Scientist: The starting design is a 68-residue minibinder against a bacterial protein of the antibiotic biosynthesis monooxygenase family.

Target: MANQSGVDSVRVYRLDKFIVPHTAREEFLARVKSIHSLLKTQPGFIQDFLLEQPIDERHFSLATLVEWQDQRSIAAARAEVKAEYDKTGFNPQQAMERLGITMELGNYTSVR

Starting design: SKKLSKKEKKEIREEKEVVRKLLIKLYKYLEDNEGDDEDSKKIRKEVRELIDALFDLYIELSDILKNN

Co-folded model of the target and the binder:
Amino acid sequence: MANQSGVDSVRVYRLDKFIVPHTAREEFLARVKSIHSLLKTQPGFIQDFLLEQPIDERHFSLATLVEWQDQRSIAAARAEVKAEYDKTGFNPQQAMERLGITMELGNYTSVR
Amino acid sequence: SKKLSKKEKKEIREEKEVVRKLLIKLYKYLEDNEGDDEDSKKIRKEVRELIDALFDLYIELSDILKNN
């Protein structure tokens, strides 16, 4: 038996990268901030960072990073976000397509 | 299973909120109590076991609300 440090003590980092048209900035940031407000209430949330970088005249890049206590906490938080989307009838894929936003999503653990 | 009334759903939501707050406090305890002595390790192990049980309950309550 490994101690359970690999499961229970391994923090999970969710890093999402988005390429966002400038015309969609206000609407997209409002949505991101709303979701992160929900994430801050979830068991196992540690901290978040909302980061941006200019690209060109038409787009900027947004990166969102959230640190979680363990895999279980991020899985439960994702289920809560999905439940909120279902309750409000929000379709995130359709919204991203309408806004012209592309994304790269990933869960990471610390190198070691 | 049997459909839940509006009152029963409210009670489940309230129970879920209590469990959520407990989980947050227990995770905070682990963050604040990282001693390497044997007593500290034993307490953290017990806290983690409690977290596991409460998280099971948290997920069960969430599933009840999702399916009703």

How does it sit?

Colleague: Two binder helices meet the target. R20, L23, Y27, F55 and Y58 gather around the target's loop residue P43, while K16, R48 and D56 form salt bridges with the target's E80, D70 and R72, respectively. All structures and binding changes here are computed predictions, not observations.

Scientist: What happens with R20→Q and L23→E, in the binder's first helix?

Colleague: The design ranks far lower than the start. Both original residues rest against the target's P43, and R20 hydrogen-bonds to the backbone of target T41. No reliable pose emerges afterward. A charge beside proline's nonpolar ring may be costly, but either mutation could be responsible.

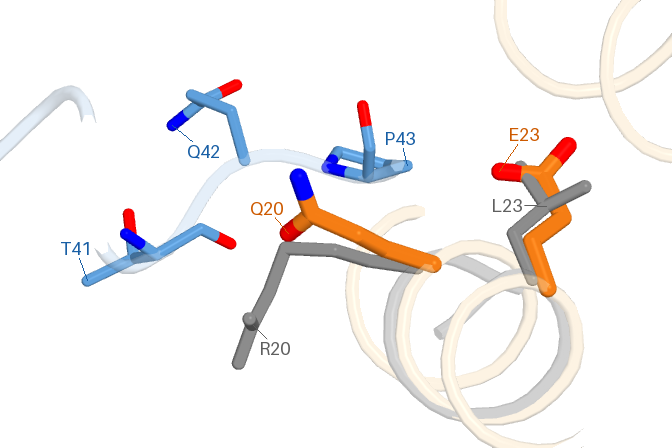
R20→Q and L23→E are overlaid on the earlier pose, with old side chains gray, new ones orange, and target T41, Q42 and P43 blue. Here and below, any dashes link polar atoms that lie close in one sampled model; a bond that most other predictions lack is treated as absent in the text.

Scientist: And K16→S with R48→E, one in each helix?

Colleague: That ranks lower than the start. The salt bridges to target E80 and D70 disappear, as does binder E31's hydrogen bond to target Q69. E48 lies against target V7 and binder K66 reaches E80 instead, apparently without making up the loss.

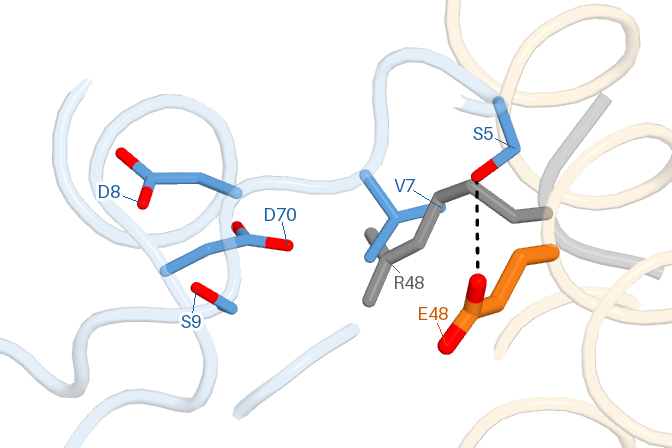
R48→E is shown near target V7, D8 and D70.

Scientist: What about R48→E with I51→L, both in the second helix?

Colleague: This ranks higher and becomes the best design so far. E48 again trades target D70 for V7, while position 51 goes from no stable contact to grazing target R72. Several contacts vanish, including binder D56's salt bridge to R72, so the contacts don't explain the gain.

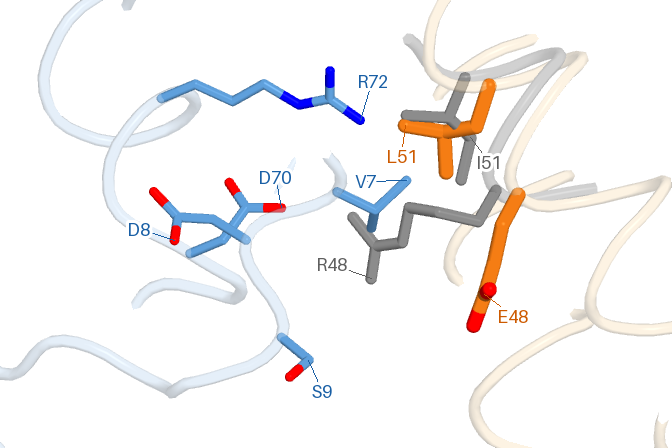
R48→E and I51→L appear with target V7, D70 and R72.

Scientist: Carrying both forward, what does I24→W do in the first helix?

Colleague: It is far inferior by the score. Isoleucine only brushes the target's T41 and P43, and the tryptophan design cannot be placed with confidence. There may be no room for so large a ring beside that loop.

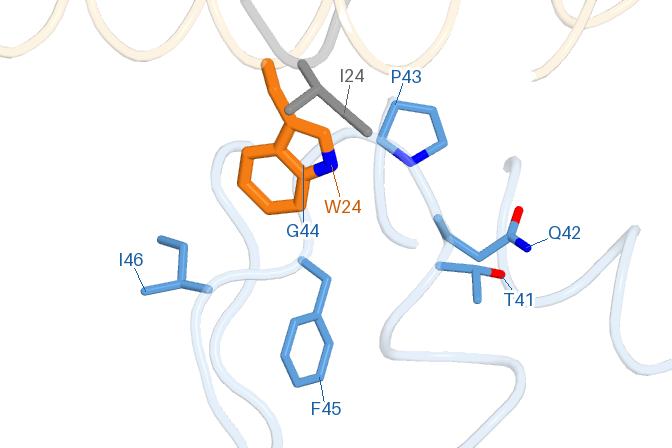
I24→W is shown beside target residues T41 through I46.

Scientist: How about E31→K in the first helix with D52→G in the second?

Colleague: The pair ranks far lower. In the best design so far, E31 interacts with target R11 and Q69, and D52 with target R72 and the G6 backbone. The pose becomes uncertain, plausibly because both arginines lose acidic partners. Glycine may also loosen the helix.

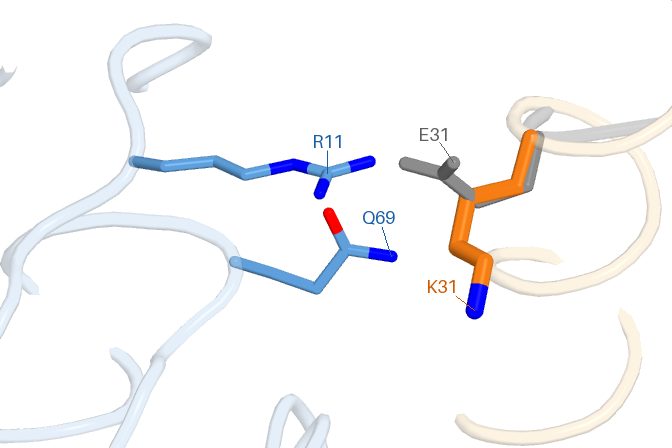
E31→K is laid onto the earlier pose near target R11 and Q69.

Scientist: And S62→I, late in the second helix?

Colleague: It is superior by the score and is carried forward. Serine scarcely reaches the target's E80, whereas isoleucine nestles against both A79 and E80, probably suiting the nonpolar parts of that helix. Elsewhere, binder I24 settles against target P43, and E48 gains a salt bridge and a backbone hydrogen bond with target R72.

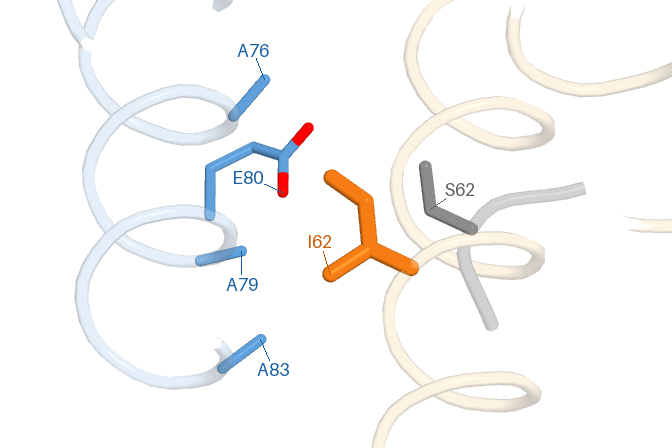
S62→I appears with target A76, A79, E80 and A83.

Scientist: What does R20→F do in the first helix?

Colleague: It ranks far lower than the best design so far, with no dependable pose. Phenylalanine could in principle cover the target's P43, but it cannot donate arginine's hydrogen bond to the T41 backbone, which suggests that bond matters.

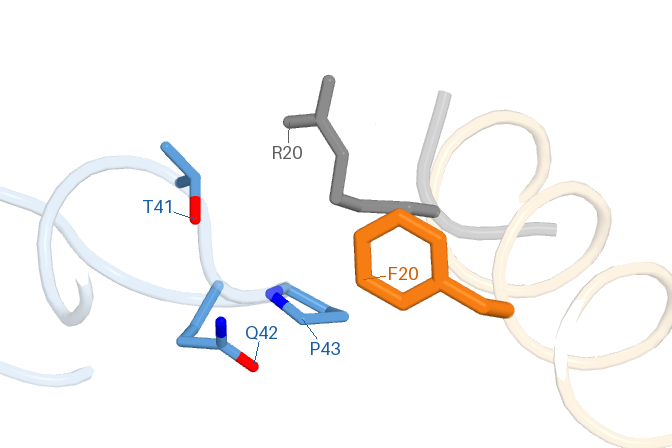
R20→F is shown with target T41, Q42 and P43.

Scientist: And K16→Y, one turn earlier?

Colleague: That also ranks far lower. Lysine pairs with the target's E80, and tyrosine has no positive charge to offer. Losing the pairing while adding bulk may be why the binder finds no clear position.

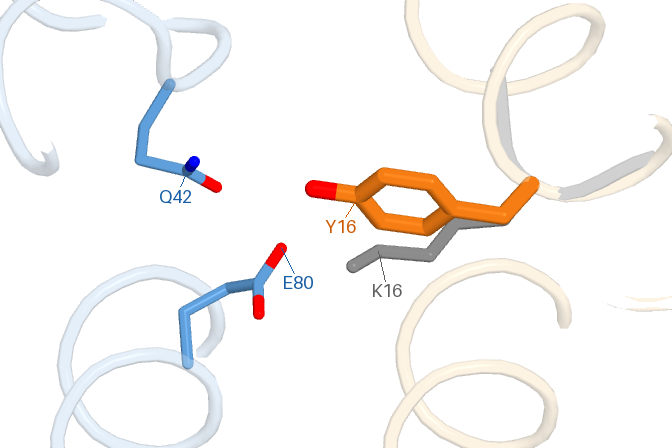
K16→Y is overlaid on the earlier pose near target Q42 and E80.

Scientist: What about E48→Y with F55→E, in the second helix?

Colleague: By the score, that design is far inferior. E48 normally pairs with target R72, and F55 lies across target P43, R72, S73 and A76. No trustworthy pose remains. Both the lost salt bridge and a charge replacing the central ring could contribute.

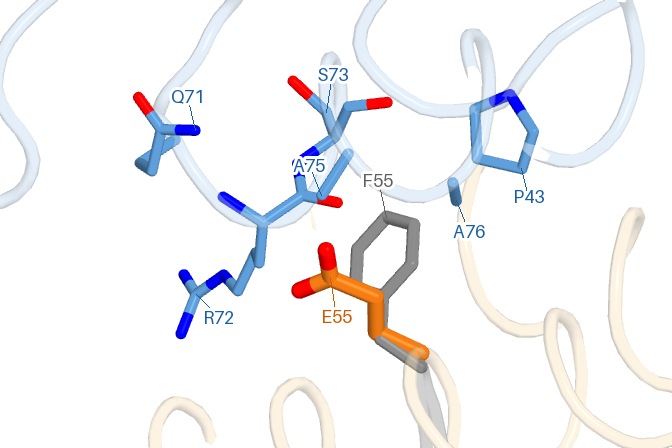
F55→E is laid onto the earlier pose among target P43, R72, S73 and A76.

Scientist: How does Y58→R fare, in the same helix?

Colleague: It ranks about level and is not kept. Arginine preserves the hydrogen bond to target Q42 and the contact with P43, exchanging packing against A76 for a salt bridge with E80. The trade seems even.

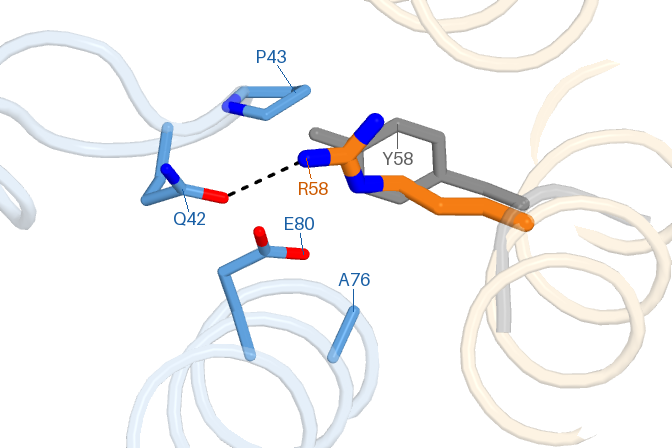
Y58→R appears with target Q42, P43, A76 and E80.

Scientist: And E48→Q?

Colleague: The design ranks lower. Glutamine is similar in size but neutral, and merely skims target S5 and R72, without the salt bridge or backbone hydrogen bond. Binder Y27 gains a hydrogen bond to target S73, but Y27, L51 and F55 each lose some packing. The negative charge appears useful here.

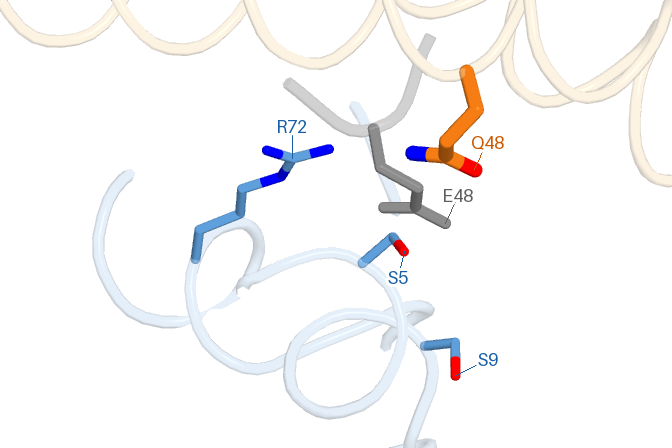
E48→Q is shown near target S5, S9 and R72.

Scientist: What happens with K16→L, in the first helix?

Colleague: It ranks far lower. Leucine cannot form the salt bridge to target E80, and the placement is uncertain. The earlier serine design lost that bridge yet kept a pose, so larger, less polar replacements may carry an extra cost, though those designs differ elsewhere too.

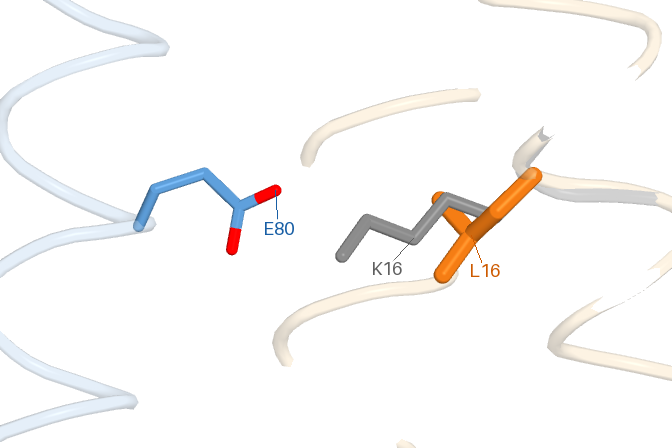
K16→L is overlaid on the earlier pose beside target E80.

Scientist: And Y27→S, further along that helix?

Colleague: This one is inferior by the score. Tyrosine spans the target's P43, G44, Q69 and D70 and hydrogen-bonds to D70. Serine bonds to Q69 instead, and binder E31 pairs with target R11, but these seem not to replace a ring covering two loops.

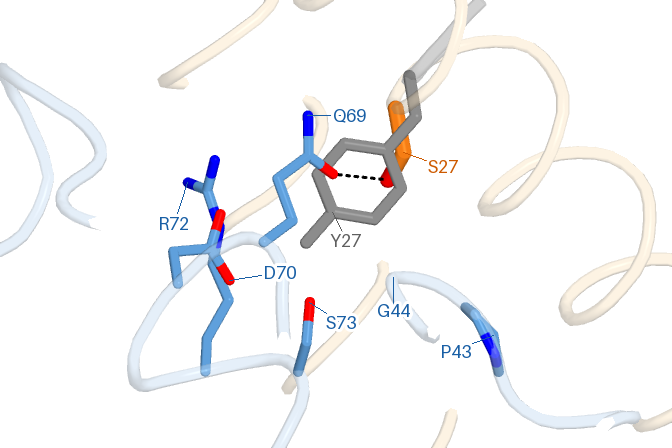
Y27→S appears with target P43, G44, Q69 and D70.

Scientist: What about I24→L with L51→A, one in each helix?

Colleague: Together they rank far lower. Packing by I24 against target P43 and by L51 against target R72 dwindles to glancing contact. The binder shifts, and its Y27 loses hold of target Q69 and D70. The original pair may help seat the helices, though their effects cannot be separated.

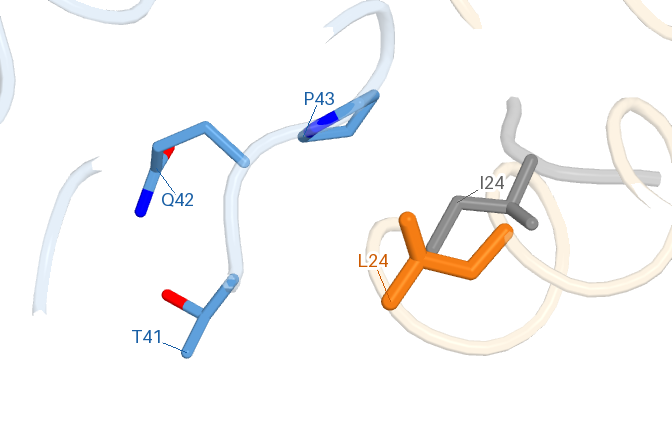
I24→L is shown beside target T41, Q42 and P43.

Scientist: How does Y58→F do, in the second helix?

Colleague: The ranking is essentially unchanged, and tyrosine stays. Phenylalanine still lies against target P43 and A76 but lacks the hydroxyl that bonds to Q42, so that bond looks dispensable.

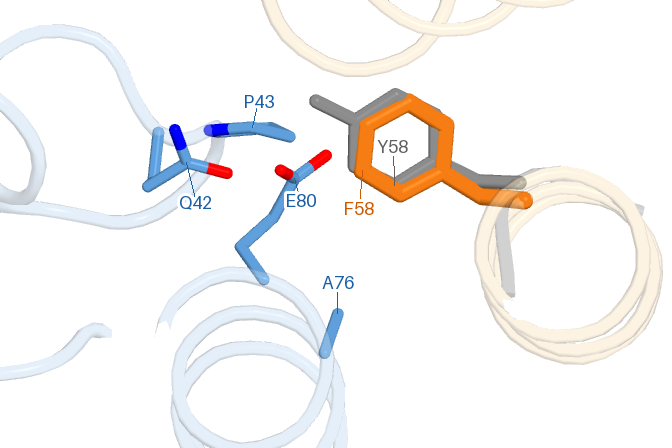
Y58→F is drawn with target Q42, P43, A76 and E80.

Scientist: And I62→H, a turn further on?

Colleague: It ranks lower. Histidine still contacts target A79 and E80 and adds a hydrogen bond to E80, but binder E48 and L51 lose their interactions with target R72. That distant loss may outweigh the local gain.

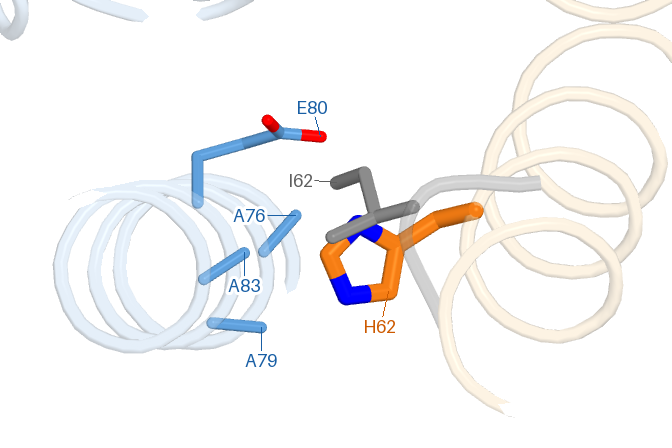
I62→H appears near target A76, A79, E80 and A83.

Scientist: What does F55→A do, in the middle of that helix?

Colleague: The result is far inferior by the score. A methyl group cannot span target P43, R72, S73 and A76 as the ring does, and no convincing pose is found. This single mutation points to F55 as an anchor.

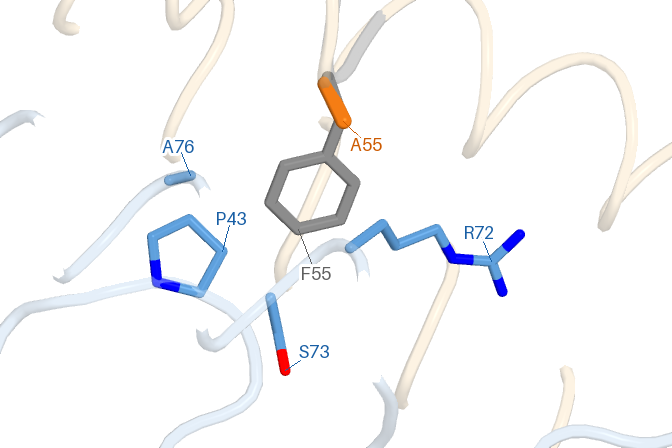
F55→A is laid onto the earlier pose with target P43, R72, S73 and A76.

Scientist: And A53→K, in the same helix?

Colleague: It ranks higher and is kept. Neither side chain makes lasting contact with the target, and the only new feature is binder D52 lying near the similarly charged target D8. The contacts don't account for this improvement.

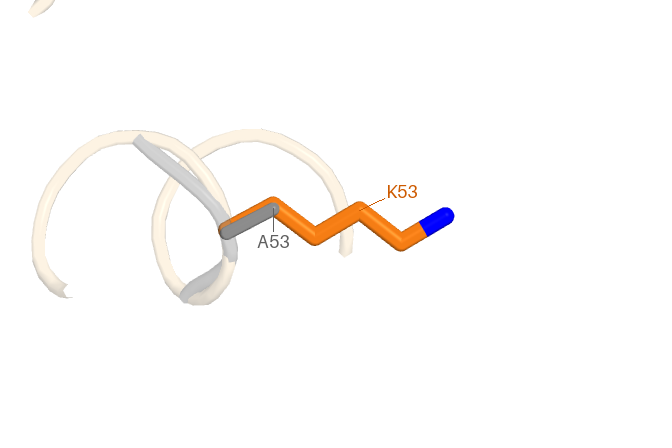
A53→K is shown with no target residue close enough to draw.

Scientist: Which design is best overall?

Colleague: The one carrying R48→E, I51→L, A53→K and S62→I. It ranks far higher than the start, and its interface is predicted with confidence.

Final design: SKKLSKKEKKEIREEKEVVRKLLIKLYKYLEDNEGDDEDSKKIRKEVEELLDKLFDLYIELIDILKNN

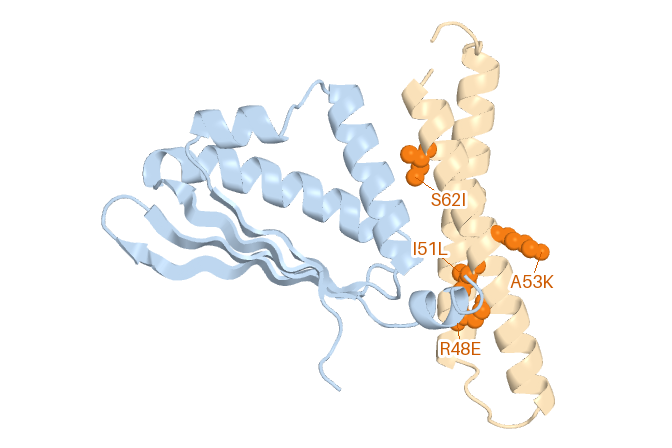
The whole final complex has the target pale blue, the binder pale orange, and side chains that differ from the start as orange spheres.

Scientist: So what does this target want from a binder?

Colleague: The predictions favor aromatic rings at binder positions 27 and 55 around the target's P43, with nonpolar L23, I24 and L51 retained and isoleucine at 62 against target A79 and E80. They also favor matched polar partners: binder K16 for target E80, R20 for the target's T41 backbone, and acidic E48, probably with D52, for target R72. Binder position 58 is more tolerant, accepting tyrosine, phenylalanine or arginine.

They disfavor shrinking the rings at 27 and 55, placing tryptophan at 24 or histidine at 62, and removing the charges at 16, 20 or 48. An added hydrogen bond or salt bridge does not reliably improve predicted binding when other contacts are lost along with it.